# Shaping a helical minibinder for a MoaD/ThiS family protein

The starting design is a 93-residue minibinder that lays its first and third helices across the strands and neighbouring loops of a bacterial MoaD/ThiS family protein. All structures and outcomes here are computed, not measured, and real binding may differ.

Target: MQVCIPPPLRSYTGGRARVEVVGSTLGAVLDALDARYPGLRFRIVDEQDRIRPHIRFIVREEFAPTLAYPLETGDEVQIICALSGGSSDLNFNHQGTKTPRRQGRFVPWASP

Starting design: DELEEDLEEILRQLELLVKIIFKKLRKNADPDDPEARRIFRILFKAKRRINSMKRIFRELRRNGAPKEVFERLFKIAEEVRGILFEIIDIIMR

Structure prediction before any mutation:
Amino acid sequence: MQVCIPPPLRSYTGGRARVEVVGSTLGAVLDALDARYPGLRFRIVDEQDRIRPHIRFIVREEFAPTLAYPLETGDEVQIICALSGGSSDLNFNHQGTKTPRRQGRFVPWASP
Amino acid sequence: DELEEDLEEILRQLELLVKIIFKKLRKNADPDDPEARRIFRILFKAKRRINSMKRIFRELRRNGAPKEVFERLFKIAEEVRGILFEIIDIIMR
């Protein structure tokens, strides 16, 4: 099955965006990925085998919430990685949510 | 260019995430639940924002733009992704 590697993890796969591995569950696929690319599994799950909060798996247009999630022949596994601090990065102070000014604002999602 | 490729990828991810979240909510949510209605409003706004960002991205690529403009757009897309991840945490609990 194909595993789509998100950009932040491609340093582990030599820049490959897609990797072919075998496994009957999501956990088995991660084990196969780590055997080929040492260290990759730890970026995805912690020491307690919990999927890290900034990682989501999509299989068959559904979220795969656990490592026990079953995989079928021909499945594609998409790994989506959100930067844990991407939106918490300092933004330009003027364009942040500092003041409830409406005109001239381009902020994407300001709650009033 | 790598930044433009990253932009195309994140916008595709945002569309996919919104699609999956809507599907789960329509299937499982009580339409009279105020929290569900609030989440639907947020998702509807996100969908409009994503469509707007896609239009803007296409125009910037076609007409040319400074790198800083693509970087700004990418940061906005990352913020939307963070909001969608928070919604996923709520609906998947």

On helix 1, Leu16, Leu17, Ile20 and Ile21 cover a hydrophobic patch formed by the target's Ile58, Phe63 and Ile80. On helix 3, Phe85 nestles among the target's His54, Arg56, Ile80 and Ala82. The binder's Glu9, Lys19 and Asp89 form salt bridges with target Arg10, Glu61 and Arg56, respectively. All changes below are to the binder.

## p.Ile20Glu/p.Arg72Phe/p.Ile76Tyr/p.Phe85Glu

Problem: Might this mutant be expected to bind more poorly?

Solution: Yes, far poorer binding is expected, and no reliable pose emerges. Ile20 and Phe85 both cover hydrophobic target surface, where burying glutamate is probably costly. Positions 72 and 76 start without stable contacts, though no single change can be blamed.

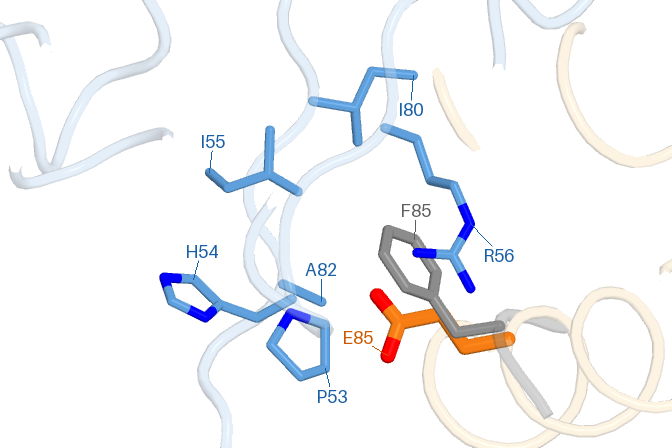
Binder p.Phe85Glu overlaid on the earlier pose near target His54, Arg56 and Ile80, with the old side chain gray, the new orange and target residues blue. The close-ups each come from a single predicted structure, whose polar contacts are dashed; the description keeps to bonds found in a majority of the models.

## p.Ala46Ser/p.Ile76Val/p.Glu78Gly/p.Phe85Lys

Problem: What do these changes do to predicted affinity?

Solution: They lower it sharply, leaving the binder's placement uncertain. Of the replaced residues, only Phe85 has substantial target contacts, so losing its ring is the likeliest cause. Glycine may also loosen helix 3.

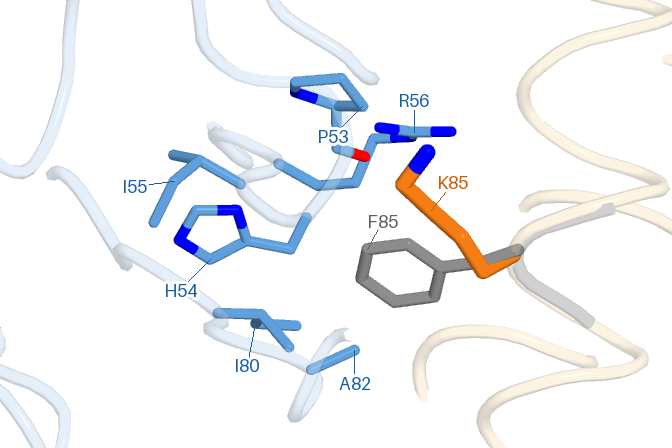
Binder p.Phe85Lys overlaid on the earlier pose near target His54, Arg56 and Ile80.

## p.Glu78Asp

Problem: Would ordering this mutant be expected to give me a better binder?

Solution: No, an equivalent one is predicted. Glu78 on helix 3 only grazes target Leu83. In a shifted pose, the shorter aspartate keeps the charge and brushes target Leu83 and Ser84.

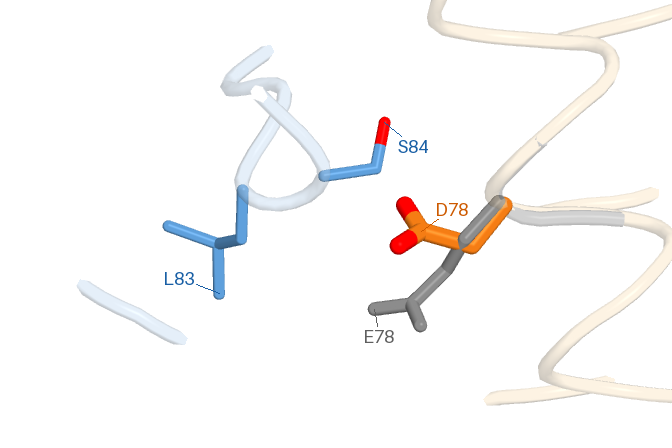
Binder p.Glu78Asp in the new pose, beside target Leu83 and Ser84.

## p.Lys45Leu

Problem: This change would impair predicted recognition of the target. True?

Solution: Not true; it should hold steady. Lys45 on helix 2 has no lasting target contact. The pose moves and leucine just reaches target Phe92, apparently too lightly to matter.

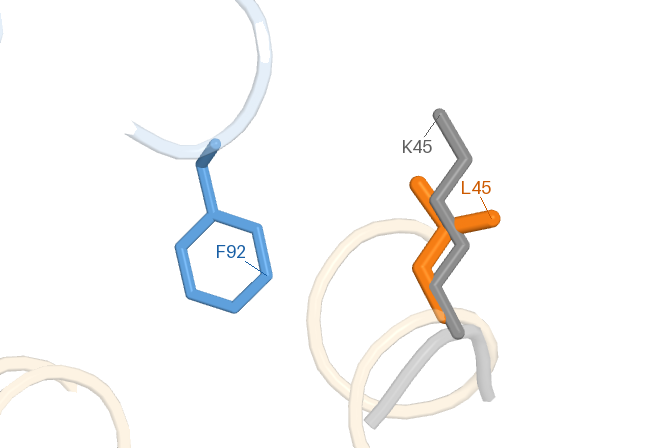
Binder p.Lys45Leu in the new pose, beside target Phe92.

## p.Arg12Lys/p.Lys24His

Problem: Should we expect this pair to weaken binding?

Solution: No, modelled binding is similar. Helix 1 loses Arg12's hydrogen bond to target Gln78 and Lys24's contact with target Phe63, while a shift brings binder Phe85 against target Ile55. The lost contacts may be dispensable, or offset by this gain.

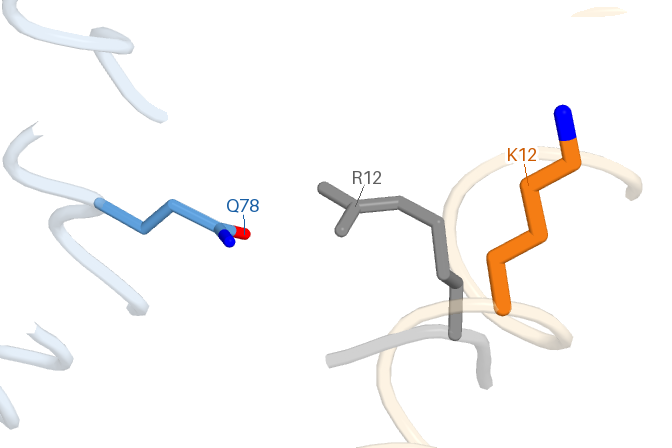
Binder p.Arg12Lys beside target Gln78.

## p.Arg49Lys

Problem: What happens to computed affinity with this change?

Solution: It stays about the same, although the pose moves. Both side chains are positive, and neither holds a target contact from this spot on helix 2.

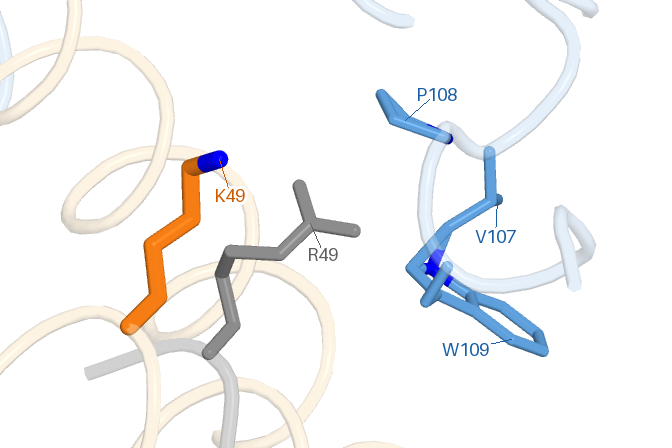
Binder p.Arg49Lys with target Val107, Pro108 and Trp109.

## p.Gln13Ala/p.Phe85Tyr

Problem: Is this mutant likely to give me a better binder than I have now?

Solution: No, a far worse one is predicted, with no dependable pose. Alanine trims away the Gln13 side chain that rests on target Ile80, while tyrosine adds a hydroxyl that Phe85's site may not accommodate. Either or both could be responsible.

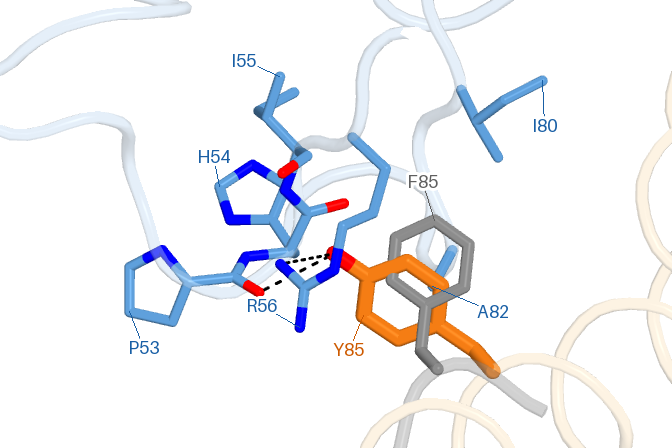
Binder p.Phe85Tyr among target His54, Arg56, Ile80 and Ala82.

## p.Asp6Asn/p.Leu17Phe/p.Lys19Ala/p.Glu79Leu

Problem: These changes would impair recognition. True?

Solution: True, recognition is predicted to suffer, and the pose becomes uncertain. Alanine cannot keep Lys19's salt bridge to target Glu61, and phenylalanine may crowd Leu17's place against target Phe63 and Ile80. Binder Asp6 and Glu79 start with only glancing contacts, making them weaker suspects.

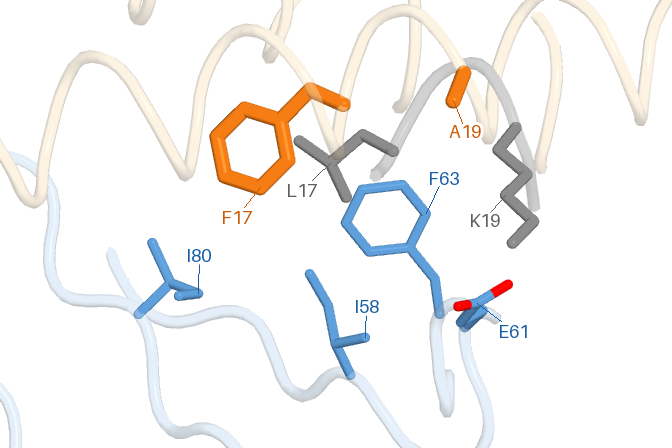
Binder p.Leu17Phe/p.Lys19Ala with target Ile58, Glu61, Phe63 and Ile80.

## p.Leu16Ala

Problem: Might this mutant bind the target more poorly?

Solution: Yes, poorer binding is expected, without a convincing pose. Leu16 on helix 1 lies against target Ile58, and alanine is probably too short to preserve that hydrophobic contact.

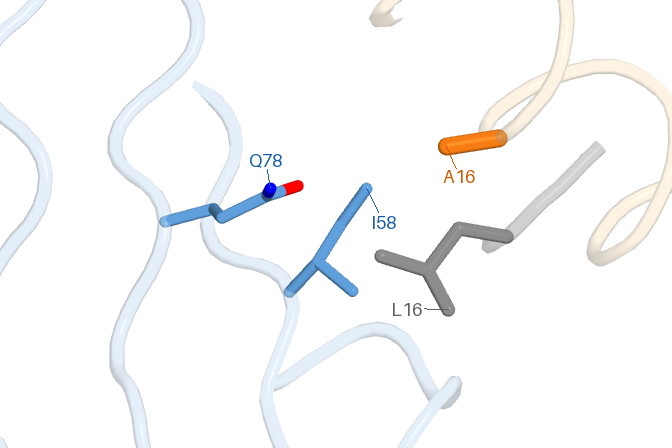
Binder p.Leu16Ala beside target Ile58 and Gln78.

## p.Arg81Glu/p.Ile83Thr

Problem: What does this pair do to modelled affinity?

Solution: It leaves it essentially unchanged. On helix 3, Arg81's hydrogen bond to the backbone of target Cys81 disappears, but Glu81 bonds to the backbone of target Leu83 and rests on target Ala82, plausibly an even trade. The shifted pose also sets binder Phe74 against target Leu83. Binder position 83 has no stable contact either way.

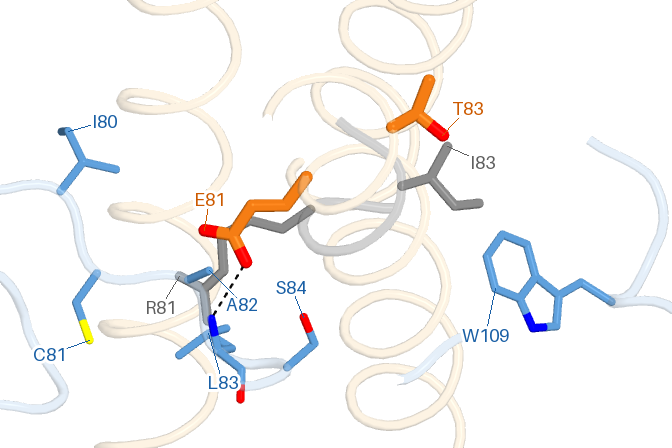
Binder p.Arg81Glu/p.Ile83Thr with target Cys81, Ala82 and Leu83.

## p.Arg12Lys/p.Gln13Arg/p.Ile21Trp/p.Phe85Trp

Problem: Would ordering this combination get me a better binder?

Solution: No, the prediction is a much worse one that cannot be placed reliably. Gln13, Ile21 and Phe85 already lie against target Ile80 or Phe63, so larger replacements may overfill the interface. Arg12's hydrogen bond is also at risk, although an earlier mutant tolerates its loss.

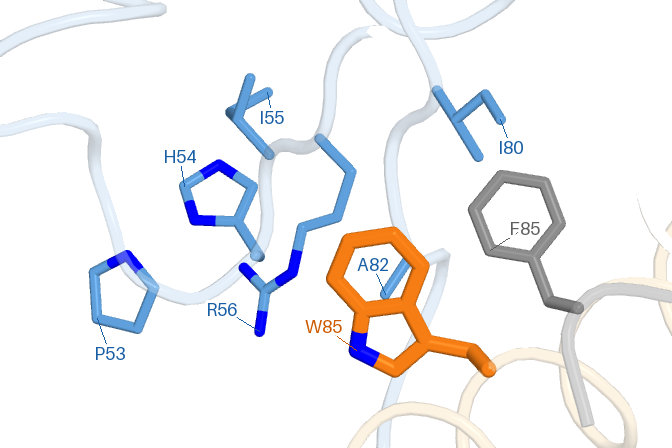
Binder p.Phe85Trp among target His54, Arg56, Ile80 and Ala82.

## p.Leu16Phe/p.Ala46Ser

Problem: This pair would harm recognition of the target. True?

Solution: True, computed recognition worsens, and no clear pose emerges. Ala46 on helix 2 lacks a stable target contact, so suspicion falls on position 16, where a rigid ring may fit target Ile58 less well than leucine does.

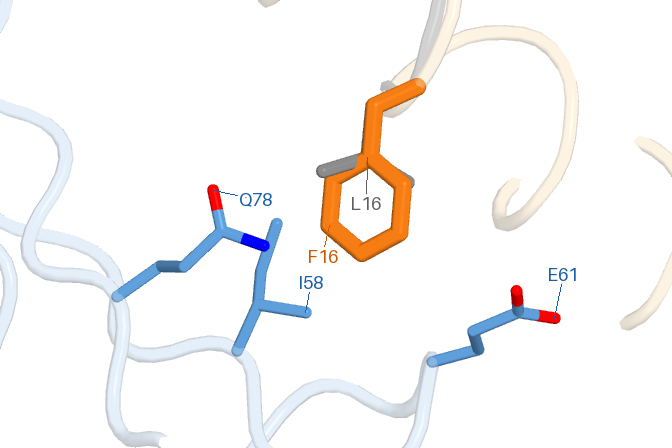
Binder p.Leu16Phe overlaid on the earlier pose near target Ile58, Glu61 and Gln78.

## p.Asp6Asn/p.Arg81Thr

Problem: Is poorer binding expected from this mutant?

Solution: No, it is predicted to bind better, and it replaces the starting design as the best design so far. On helix 1, Asn6 settles against target Pro7, which aspartate only skims. Thr81 gives up arginine's backbone hydrogen bond and sits on target Ala82. As the pose adjusts, binder Phe74 meets target Leu83 and binder Phe85 reaches target Ile55.

Neutral side chains may suit these nonpolar loop residues, but neither change is tested alone. Similar helix 3 contacts appear in earlier mutants without benefit, so those do not fully explain the gain.

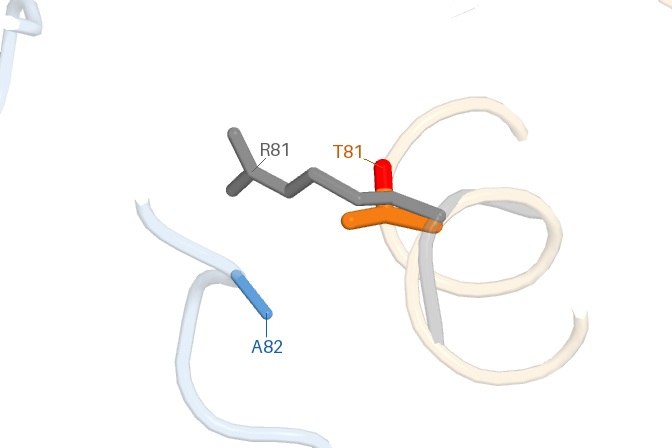
Binder p.Arg81Thr in the new pose, beside target Ala82.

## p.Leu16Asp

Problem: Added to the best design so far, what does this change do to predicted affinity?

Solution: It lowers it, so leucine stays. Aspartate loses the contact with target Ile58 and only brushes target Gln78, while binder Lys24 leaves target Phe63 as the pose moves. A short, charged side chain seems poorly suited to this hydrophobic spot.

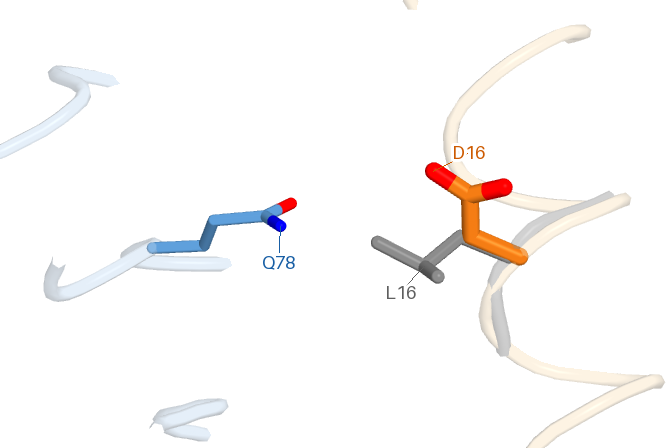
Binder p.Leu16Asp in the new pose, beside target Gln78.

## p.Ile20Thr

Problem: Would ordering this mutant improve on the best design so far?

Solution: Yes, a better binder is predicted, and the change is kept. Threonine retains isoleucine's contacts with target Ile58 and Phe63 but touches target Glu62 in place of Glu61. A smaller, partly polar side chain may suit this border between hydrophobic and acidic surface.

The accompanying shift adds a contact between binder Leu16 and target Gln78. It also separates binder Lys24 from target Phe63 and puts binder Arg12 near the like-charged target Arg18, apparently tolerable costs.

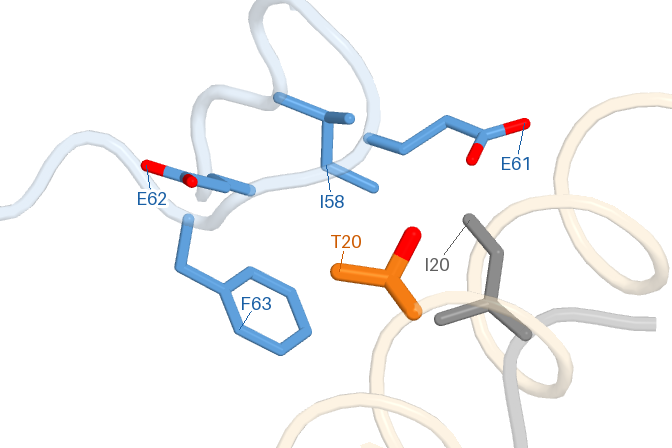
Binder p.Ile20Thr with target Ile58, Glu61, Glu62 and Phe63.

## p.Leu17Met/p.Asp30Ala/p.Glu59Arg/p.Phe74Arg

Problem: Adding these changes would impair recognition. True?

Solution: Not true; predicted recognition improves, and all four are kept. In a shifted pose, Met17 keeps leucine's contact with target Ile80 but not Phe63, and Arg74 gives up phenylalanine's contact with target Leu83. Binder positions 30, in a loop, and 59, on helix 2, hold no target contact before or after. The contacts do not explain this gain.

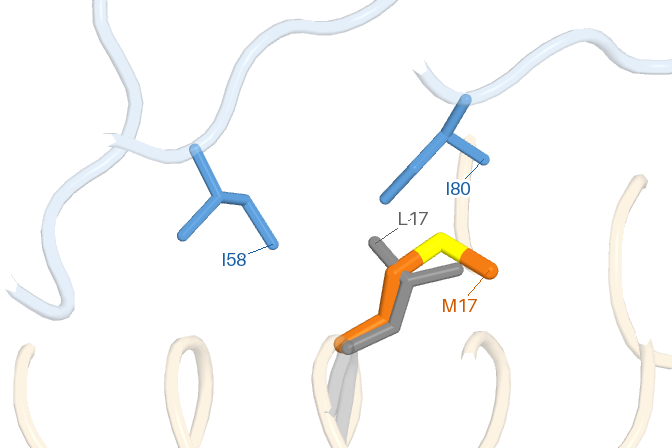
Binder p.Leu17Met in the new pose, beside target Ile58 and Ile80.

## The resulting design

The best design overall carries p.Asp6Asn/p.Leu17Met/p.Ile20Thr/p.Asp30Ala/p.Glu59Arg/p.Phe74Arg/p.Arg81Thr. It is predicted to bind far better than the start, with a confidently modelled interface.

Final design: DELEENLEEILRQLELMVKTIFKKLRKNAAPDDPEARRIFRILFKAKRRINSMKRIFRRLRRNGAPKEVFERLRKIAEEVTGILFEIIDIIMR

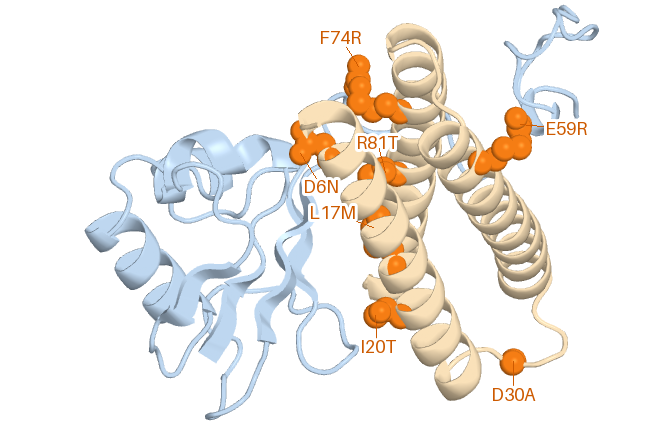
The final complex, with the target pale blue, the binder pale orange and changed side chains as orange spheres.

## What this target wants

The predictions favor a closely fitted hydrophobic centre. On helix 1, Leu16 covers target Ile58, Gln13 and Met17 meet target Ile80, and Ile21 meets target Phe63. On helix 3, Phe85 fills the site between target His54, Ile55, Arg56, Ile80 and Ala82, while binder Ile88 and Met92 also cover target Phe63. Complementary charges flank this centre: binder Lys19 and Lys23 pair with target Glu61, and binder Asp89 with target Arg56.

At the margins, the predictions favor small, neutral, polar residues: threonine at binder position 20, and asparagine at 6 together with threonine at 81.

They argue against shrinking or charging Leu16, and probably against making it aromatic. Phe85 also looks best left alone: every mutant replacing it fares far worse, although each carries other changes too.